Sequence edits to a minibinder against ubiquitin-related modifier 1

The starting design is a helical, 65-residue minibinder that lays its first and third helices across the strands and adjoining loops of its target, ubiquitin-related modifier 1. All structures and effects come from computational prediction, and none has been confirmed by experiment.

Target sequence: MAGGINVDVEFLGGLDSIFGGLTKAKCIVTRKDNNVPTMRDLLAYIVQNILVDREKDLCVFMQEENVRPGILVLINDTDWELEGELNYKLNNDDLISFTSTLHGG

Starting design: SEESPEEAEERRAFRRALRAALEIRKANGSISEDTVLYLAERFGVKPGQTRMFLRLMRVIQNRRQ

Backbone model:
Amino acid sequence: MAGGINVDVEFLGGLDSIFGGLTKAKCIVTRKDNNVPTMRDLLAYIVQNILVDREKDLCVFMQEENVRPGILVLINDTDWELEGELNYKLNNDDLISFTSTLHGG
Amino acid sequence: SEESPEEAEERRAFRRALRAALEIRKANGSISEDTVLYLAERFGVKPGQTRMFLRLMRVIQNRRQ
Repeated sequence: MAGGINVDVEFLGGLDSIFGGLTKAKCIVTRKDNNVPTMRDLLAYIVQNILVDREKDLCVFMQEENVRPGILVLINDTDWELEGELNYKLNNDDLISFTSTLHGG
Repeated sequence: SEESPEEAEERRAFRRALRAALEIRKANGSISEDTVLYLAERFGVKPGQTRMFLRLMRVIQNRRQ
């Protein structure tokens, strides 16, 4: 609890289907080394704690250590390319939105 | 499920339109659906993705302030 960064996550564009129909999640993200958690840490958290069927659906959301190319990521309604992508340091009460653009219908 | 060159082009067009829409919204506090549709056309968003683009912008605009 103390030392974790609280972020809100949205799953849009049909992505909620691999997250049990969940369109919003509150996440408390920590690191073992006590450094500020990053977007990379949030992606790991989502895969470990929110993705329902990892064996079936990991490839819908992730490619290696990054999101799949068809996934757009917004940080407080700003394209994450402008914020440092995987290296963005999370801030409390950030809103992180994930949406599919090609395969979500 | 590897992305085709055509899918990559569609993704880039969608991303450009979305970025432009978000910039207008941030600058003006809002964006009209007519402007969202104009941006979809201007940036070449495929007709099948335009509905998704509108839905996404509605979610973003309707957030509790």

The binder's Phe14, Leu22, Met52 and Val59 cover a surface formed by target Leu12, Leu72, Leu74 and Thr101. Beside it, binder Arg15, Arg19, Arg25 and Arg63 form salt bridges with the target's acidic Glu10, Asp77, Asp79 and Glu81. Edits always refer to the binder, and each round starts from the current lead, the best design so far.

Round 1 makes the edit p.Phe14Trp, and predicted binding is weaker. Tryptophan keeps this first-helix position against target Leu72 and Thr101, but binder Met52 loses target Thr101 and binder Ile60 loses target Asp77. The larger ring may disturb how the third helix sits.

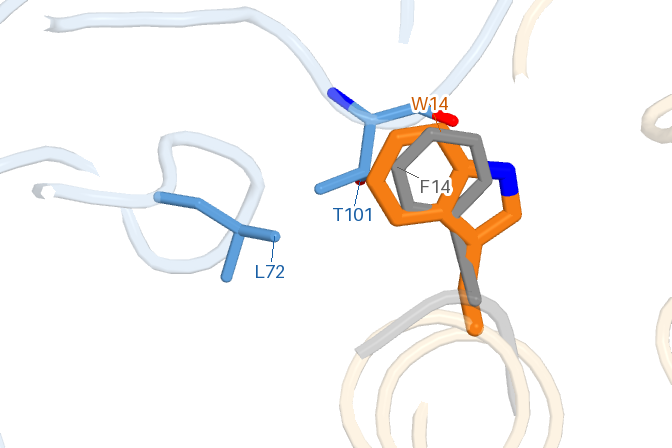
The p.Phe14Trp edit beside target Leu72 and Thr101, with the old side chain gray, the new one orange and target residues blue. The close-ups each come from a single predicted structure, whose polar contacts are dashed; some don't hold up in repeat predictions, and the text doesn't count them.

Round 2 combines p.Arg15Thr, p.Lys26Glu and p.Gln49Asn, giving much weaker predicted binding. The original residues hold a salt bridge to target Asp79 and hydrogen bonds to target Asp77, Thr78 and Thr101, whereas the variant cannot be placed reliably. Removing positive charge and adding an acid beside an acidic loop is a plausible cause.

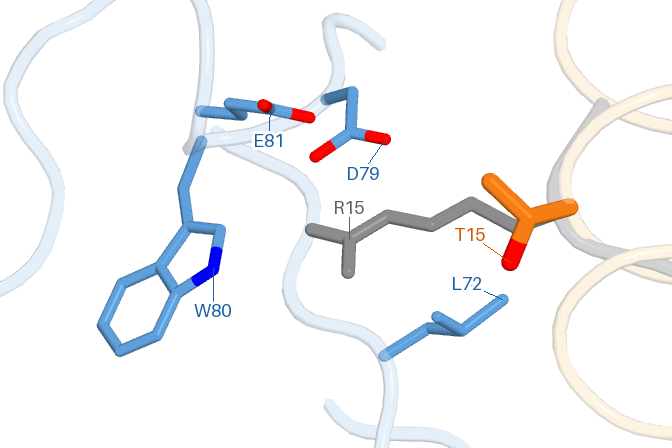
The p.Arg15Thr edit with target Leu72, Asp79, Trp80 and Glu81.

With p.Glu10Ser, p.Phe14Thr and p.Leu22Ile in round 3, predicted binding is weaker. Binder position 10 has no lasting contact in either form. Threonine at 14 only grazes target Leu72 and leaves Thr101, while isoleucine at 22 keeps target Asp77 but loses Leu74. Binder Arg25 also loses its salt bridge, and new packing by the third helix apparently fails to compensate.

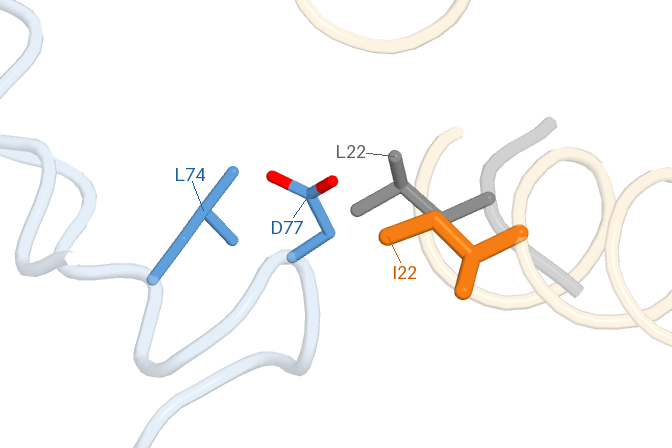
The p.Leu22Ile edit with target Leu74 and Asp77.

Round 4 tries p.Leu18Ile, which leaves predicted binding about the same. Leucine at this first-helix position only brushes target Leu72 and Leu74. Isoleucine settles against Leu72, but binder Phe14 and Arg15 lose their packing there, suggesting an even trade. The edit is not kept.

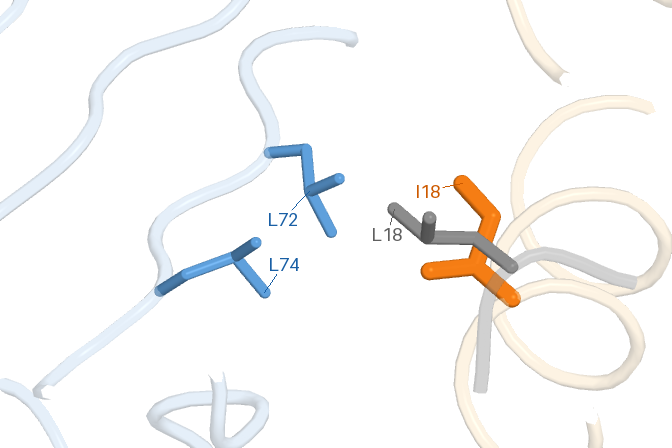
The p.Leu18Ile edit with target Leu72 and Leu74.

In round 5, p.Leu56Arg makes predicted binding much weaker. The third-helix leucine lies lightly against target Leu12 and Thr99, and the variant has no dependable binding arrangement. A long, charged side chain probably fits poorly over this largely uncharged part of the strands.

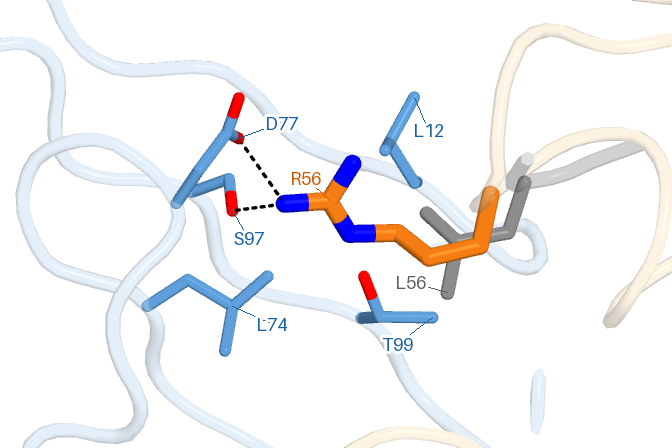
The p.Leu56Arg edit with target Leu12, Leu74, Asp77, Ser97 and Thr99.

Round 6 introduces p.Leu22Met, p.Arg25Pro and p.Gln49Met, and predicted binding is weaker. Methionine at 22 gives up target Leu74 and scarcely reaches Asp77. Proline removes the salt bridge to target Asp77 and, lacking a backbone amide hydrogen, may also strain the first helix. Methionine at 49 exchanges a hydrogen bond to the target Thr101 backbone for packing against Thr101 and His103.

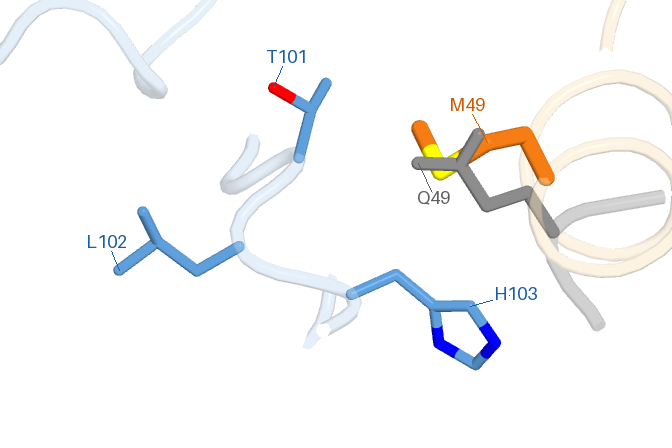
The p.Gln49Met edit with target Thr101, Leu102 and His103.

Together, p.Phe14Gly, p.Arg25Phe and p.Lys26Leu in round 7 yield much weaker predicted binding. They remove the ring that covers target Leu72 and Thr101, along with the basic groups that engage target Asp77 and Thr78. The resulting complex is too uncertain to interpret, so the damage cannot be assigned to any one edit.

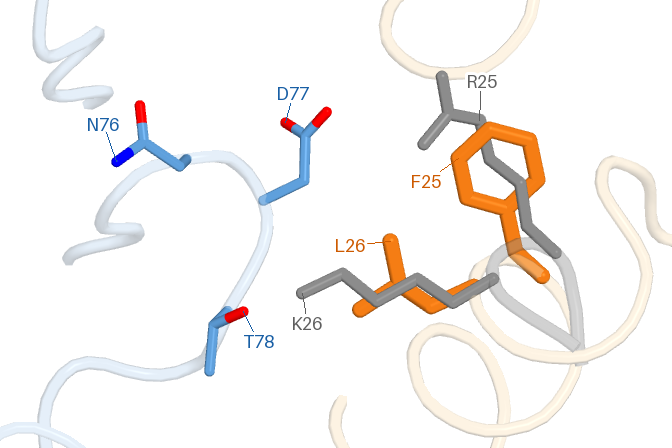
The p.Lys26Leu and p.Arg25Phe edits with target Asn76, Asp77 and Thr78.

Round 8 makes p.Arg15Met alone, and predicted binding is weaker. Methionine preserves the packing against target Leu72 but cannot form the salt bridge to Asp79. Binder Arg11 also loses its hydrogen bond to the target Pro69 backbone. The result suggests that the charge of Arg15 contributes beyond its hydrocarbon stem.

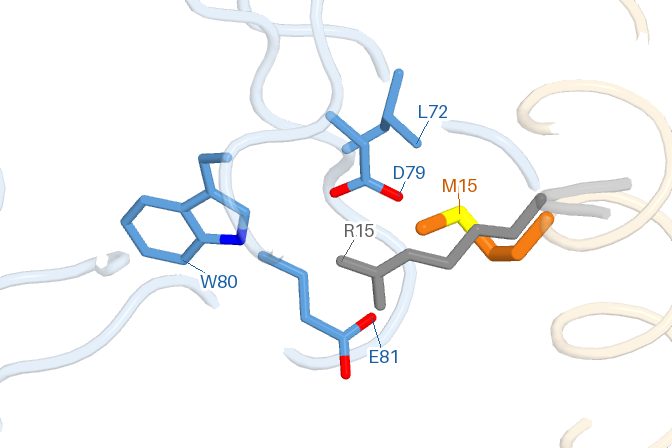
The p.Arg15Met edit with target Leu72, Asp79, Trp80 and Glu81.

After p.Ser1Met, p.Glu10Leu and p.Phe14Ile in round 9, predicted binding is weaker. The new residues at binder positions 1 and 10 find no stable partner, and isoleucine at 14 retains target Thr101 but loses Leu72. A short branched side chain seems less able than a phenyl ring to span that surface, although this round does not isolate it.

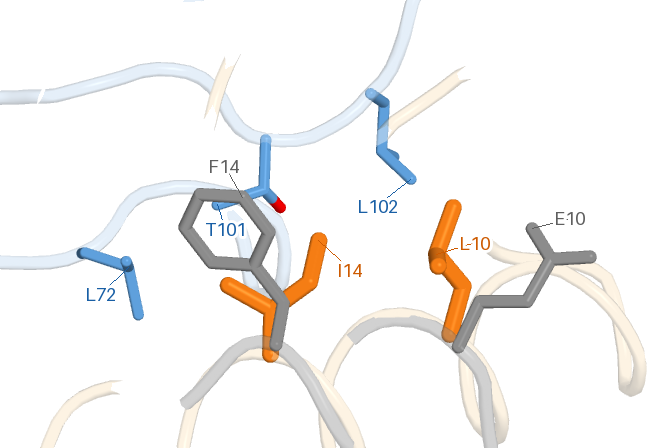
The p.Phe14Ile and p.Glu10Leu edits with target Leu72, Thr101 and Leu102.

Round 10 tests p.Leu18Gln, with much weaker predicted binding as the result. The leucine makes only marginal contact with target Leu72 and Leu74, yet the variant finds no convincing position on the target. An amide is probably costly to bury beside these leucines, where isoleucine is tolerated.

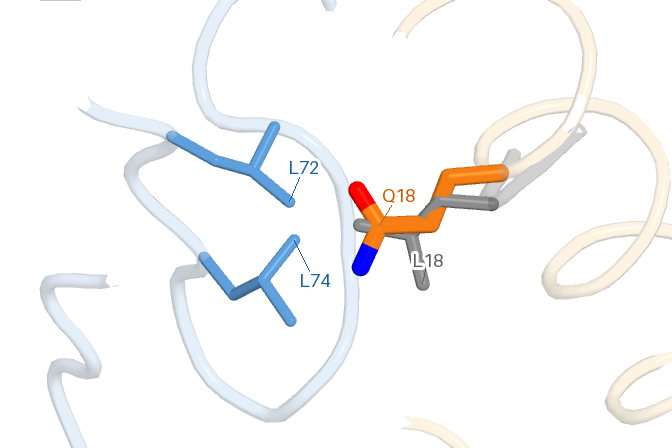
The p.Leu18Gln edit with target Leu72 and Leu74.

With p.Glu7Ala in round 11, predicted binding is essentially unchanged. Neither side chain engages the target consistently from this position early in the first helix. Binder Leu22 and Lys26 lose some packing without evident cost. The starting design remains the current lead.

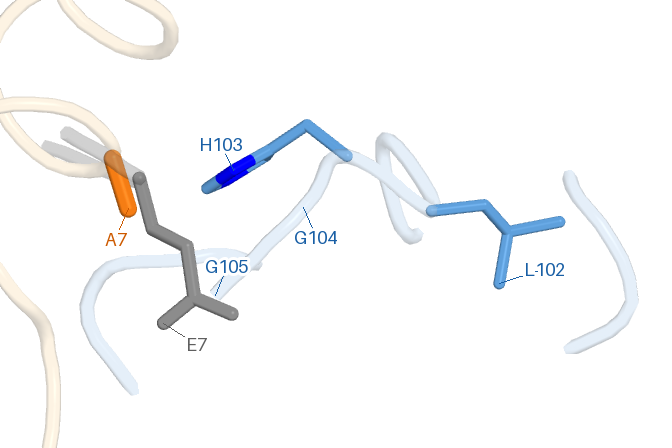
The p.Glu7Ala edit with target Leu102, His103, Gly104 and Gly105.

Round 12 joins p.Phe14Trp, p.Arg15His and p.Arg63Gln, and predicted binding is much weaker. The variant has no trustworthy placement. Its edits remove the arginine that pairs with target Asp79 and the one, just past the third helix, that pairs with target Glu10 and Asp77. These losses probably add to the cost of tryptophan seen in round 1.

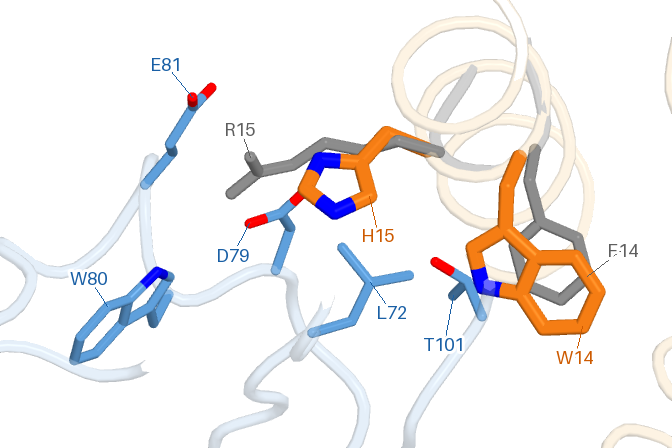
The p.Arg15His and p.Phe14Trp edits, laid onto the earlier design's pose, with target Leu72, Asp79, Glu81 and Thr101.

Round 13 makes p.Arg11Phe, and predicted binding is much stronger. Arginine at this first-helix position rests on target Pro69 and hydrogen bonds to its backbone. Phenylalanine instead lies against target Gly70, Ile71, Leu72 and Thr101, extending the patch covered by binder Phe14. Binder Glu3 now meets target Pro69, and binder Leu18 closes onto target Leu72. Burying a flat, nonpolar ring on this uncharged surface likely outweighs the lost hydrogen bond. This variant becomes the current lead.

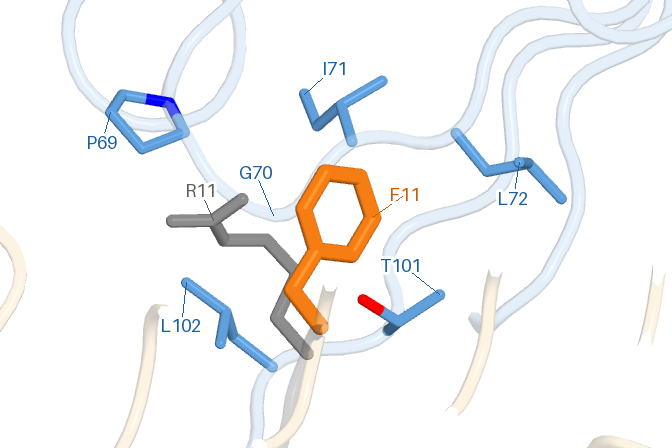
The p.Arg11Phe edit with target Pro69, Gly70, Ile71, Leu72 and Thr101.

Adding p.Glu7Asp, p.Arg15Leu and p.Arg19Ser in round 14 makes predicted binding much weaker than that of the current lead. Binder position 7 stays peripheral. Leucine at 15 forfeits the salt bridge to target Asp79, and serine at 19 loses those to target Asp79 and Glu81, as well as packing against Leu82. Charge pairing here appears to matter even with Phe11 in the binder.

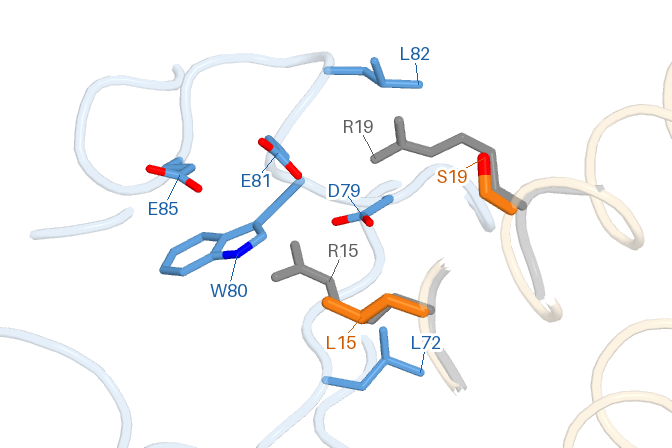
The p.Arg15Leu and p.Arg19Ser edits with target Leu72, Asp79, Glu81 and Leu82.

Round 15 combines p.Leu18Val, p.Gln49Tyr and p.Met52Arg, and predicted binding stays about level. Valine maintains the contact with target Leu72, while tyrosine replaces the hydrogen bond to target Thr101 with packing. Arginine at 52, in the third helix, still rests on Thr101 and swaps packing against target Ser100 for a hydrogen bond to its backbone. These edits are not carried forward.

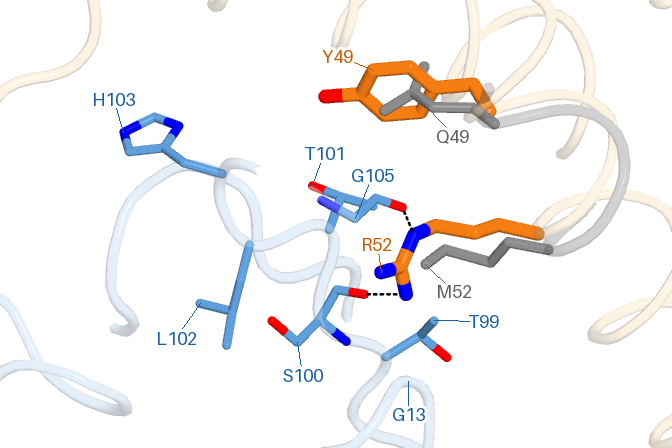
The p.Met52Arg and p.Gln49Tyr edits with target Gly13, Thr99, Ser100, Thr101 and His103.

In round 16, p.Glu7Leu, p.Lys26His and p.Arg63Ser give much weaker predicted binding. Leucine at 7 makes no lasting contact, and histidine at 26 drops the hydrogen bond to target Thr78. Serine at 63 only skims target Glu10, where arginine engages Glu10, Asp77, Leu95 and Ser97. Binder Arg64 takes over the salt bridges, but this apparently does not make up for the combined losses.

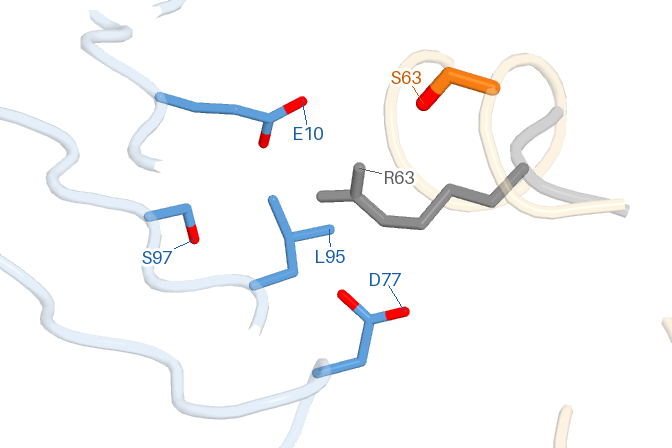
The p.Arg63Ser edit with target Glu10, Asp77, Leu95 and Ser97.

Round 17 combines p.Glu3Leu, p.Leu18Val and p.Gln49Tyr, and predicted binding is stronger. Leucine in the binder's opening loop rests on target Pro69, as glutamate does in the current lead. Valine and tyrosine meet target Leu72 and Thr101, respectively, and binder Leu22 regains target Leu74, all as in round 15. A nonpolar partner may suit the proline ring better, but this variant also differs from round 15 in keeping Met52, so no single edit earns the credit. All three are kept.

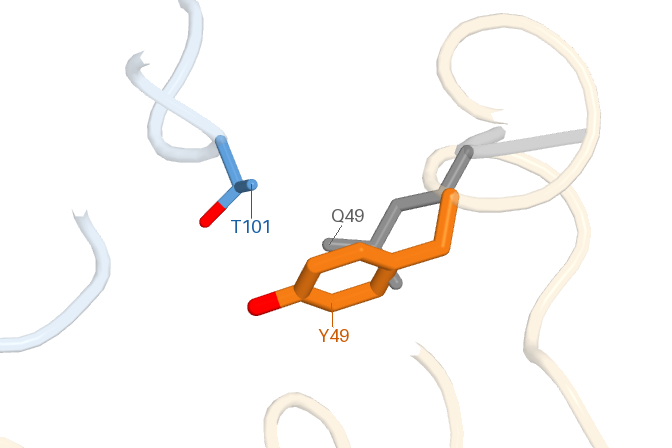
The p.Gln49Tyr edit with target Thr101.

The best design overall carries p.Glu3Leu, p.Arg11Phe, p.Leu18Val and p.Gln49Tyr. Its interface is modelled with confidence, and its predicted binding is much stronger than that of the starting design.

Final design: SELSPEEAEEFRAFRRAVRAALEIRKANGSISEDTVLYLAERFGVKPGYTRMFLRLMRVIQNRRQ

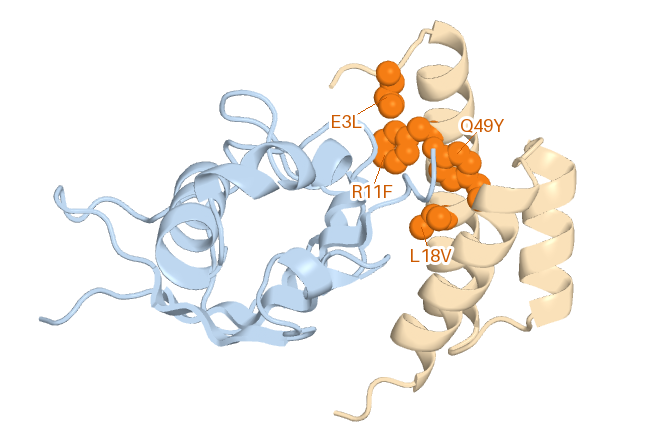
The whole final complex, with the target pale blue, the binder pale orange and side chains that differ from the start as orange spheres.

For this target, the predictions favor a nonpolar center flanked by positive charge. Phenylalanines at binder positions 11 and 14 cover target Leu72 and Thr101, with position 11 giving the clearest gain. Position 18 accepts leucine, isoleucine or valine, and leucine at 22 reaches target Leu74. Binder Leu3 and Tyr49 are favored as part of a set with Val18. Around this center, the favored designs keep binder Arg15 and Arg19 facing target Asp79 and Glu81, binder Arg25 facing target Asp77, and binder Arg63 between target Glu10 and Asp77, although only Arg15 among these is tested alone. The predictions argue against removing those charges, enlarging or shrinking the ring at 14, and placing glutamine at 18 or arginine at 56, where even lightly engaged side chains seem to need to stay nonpolar.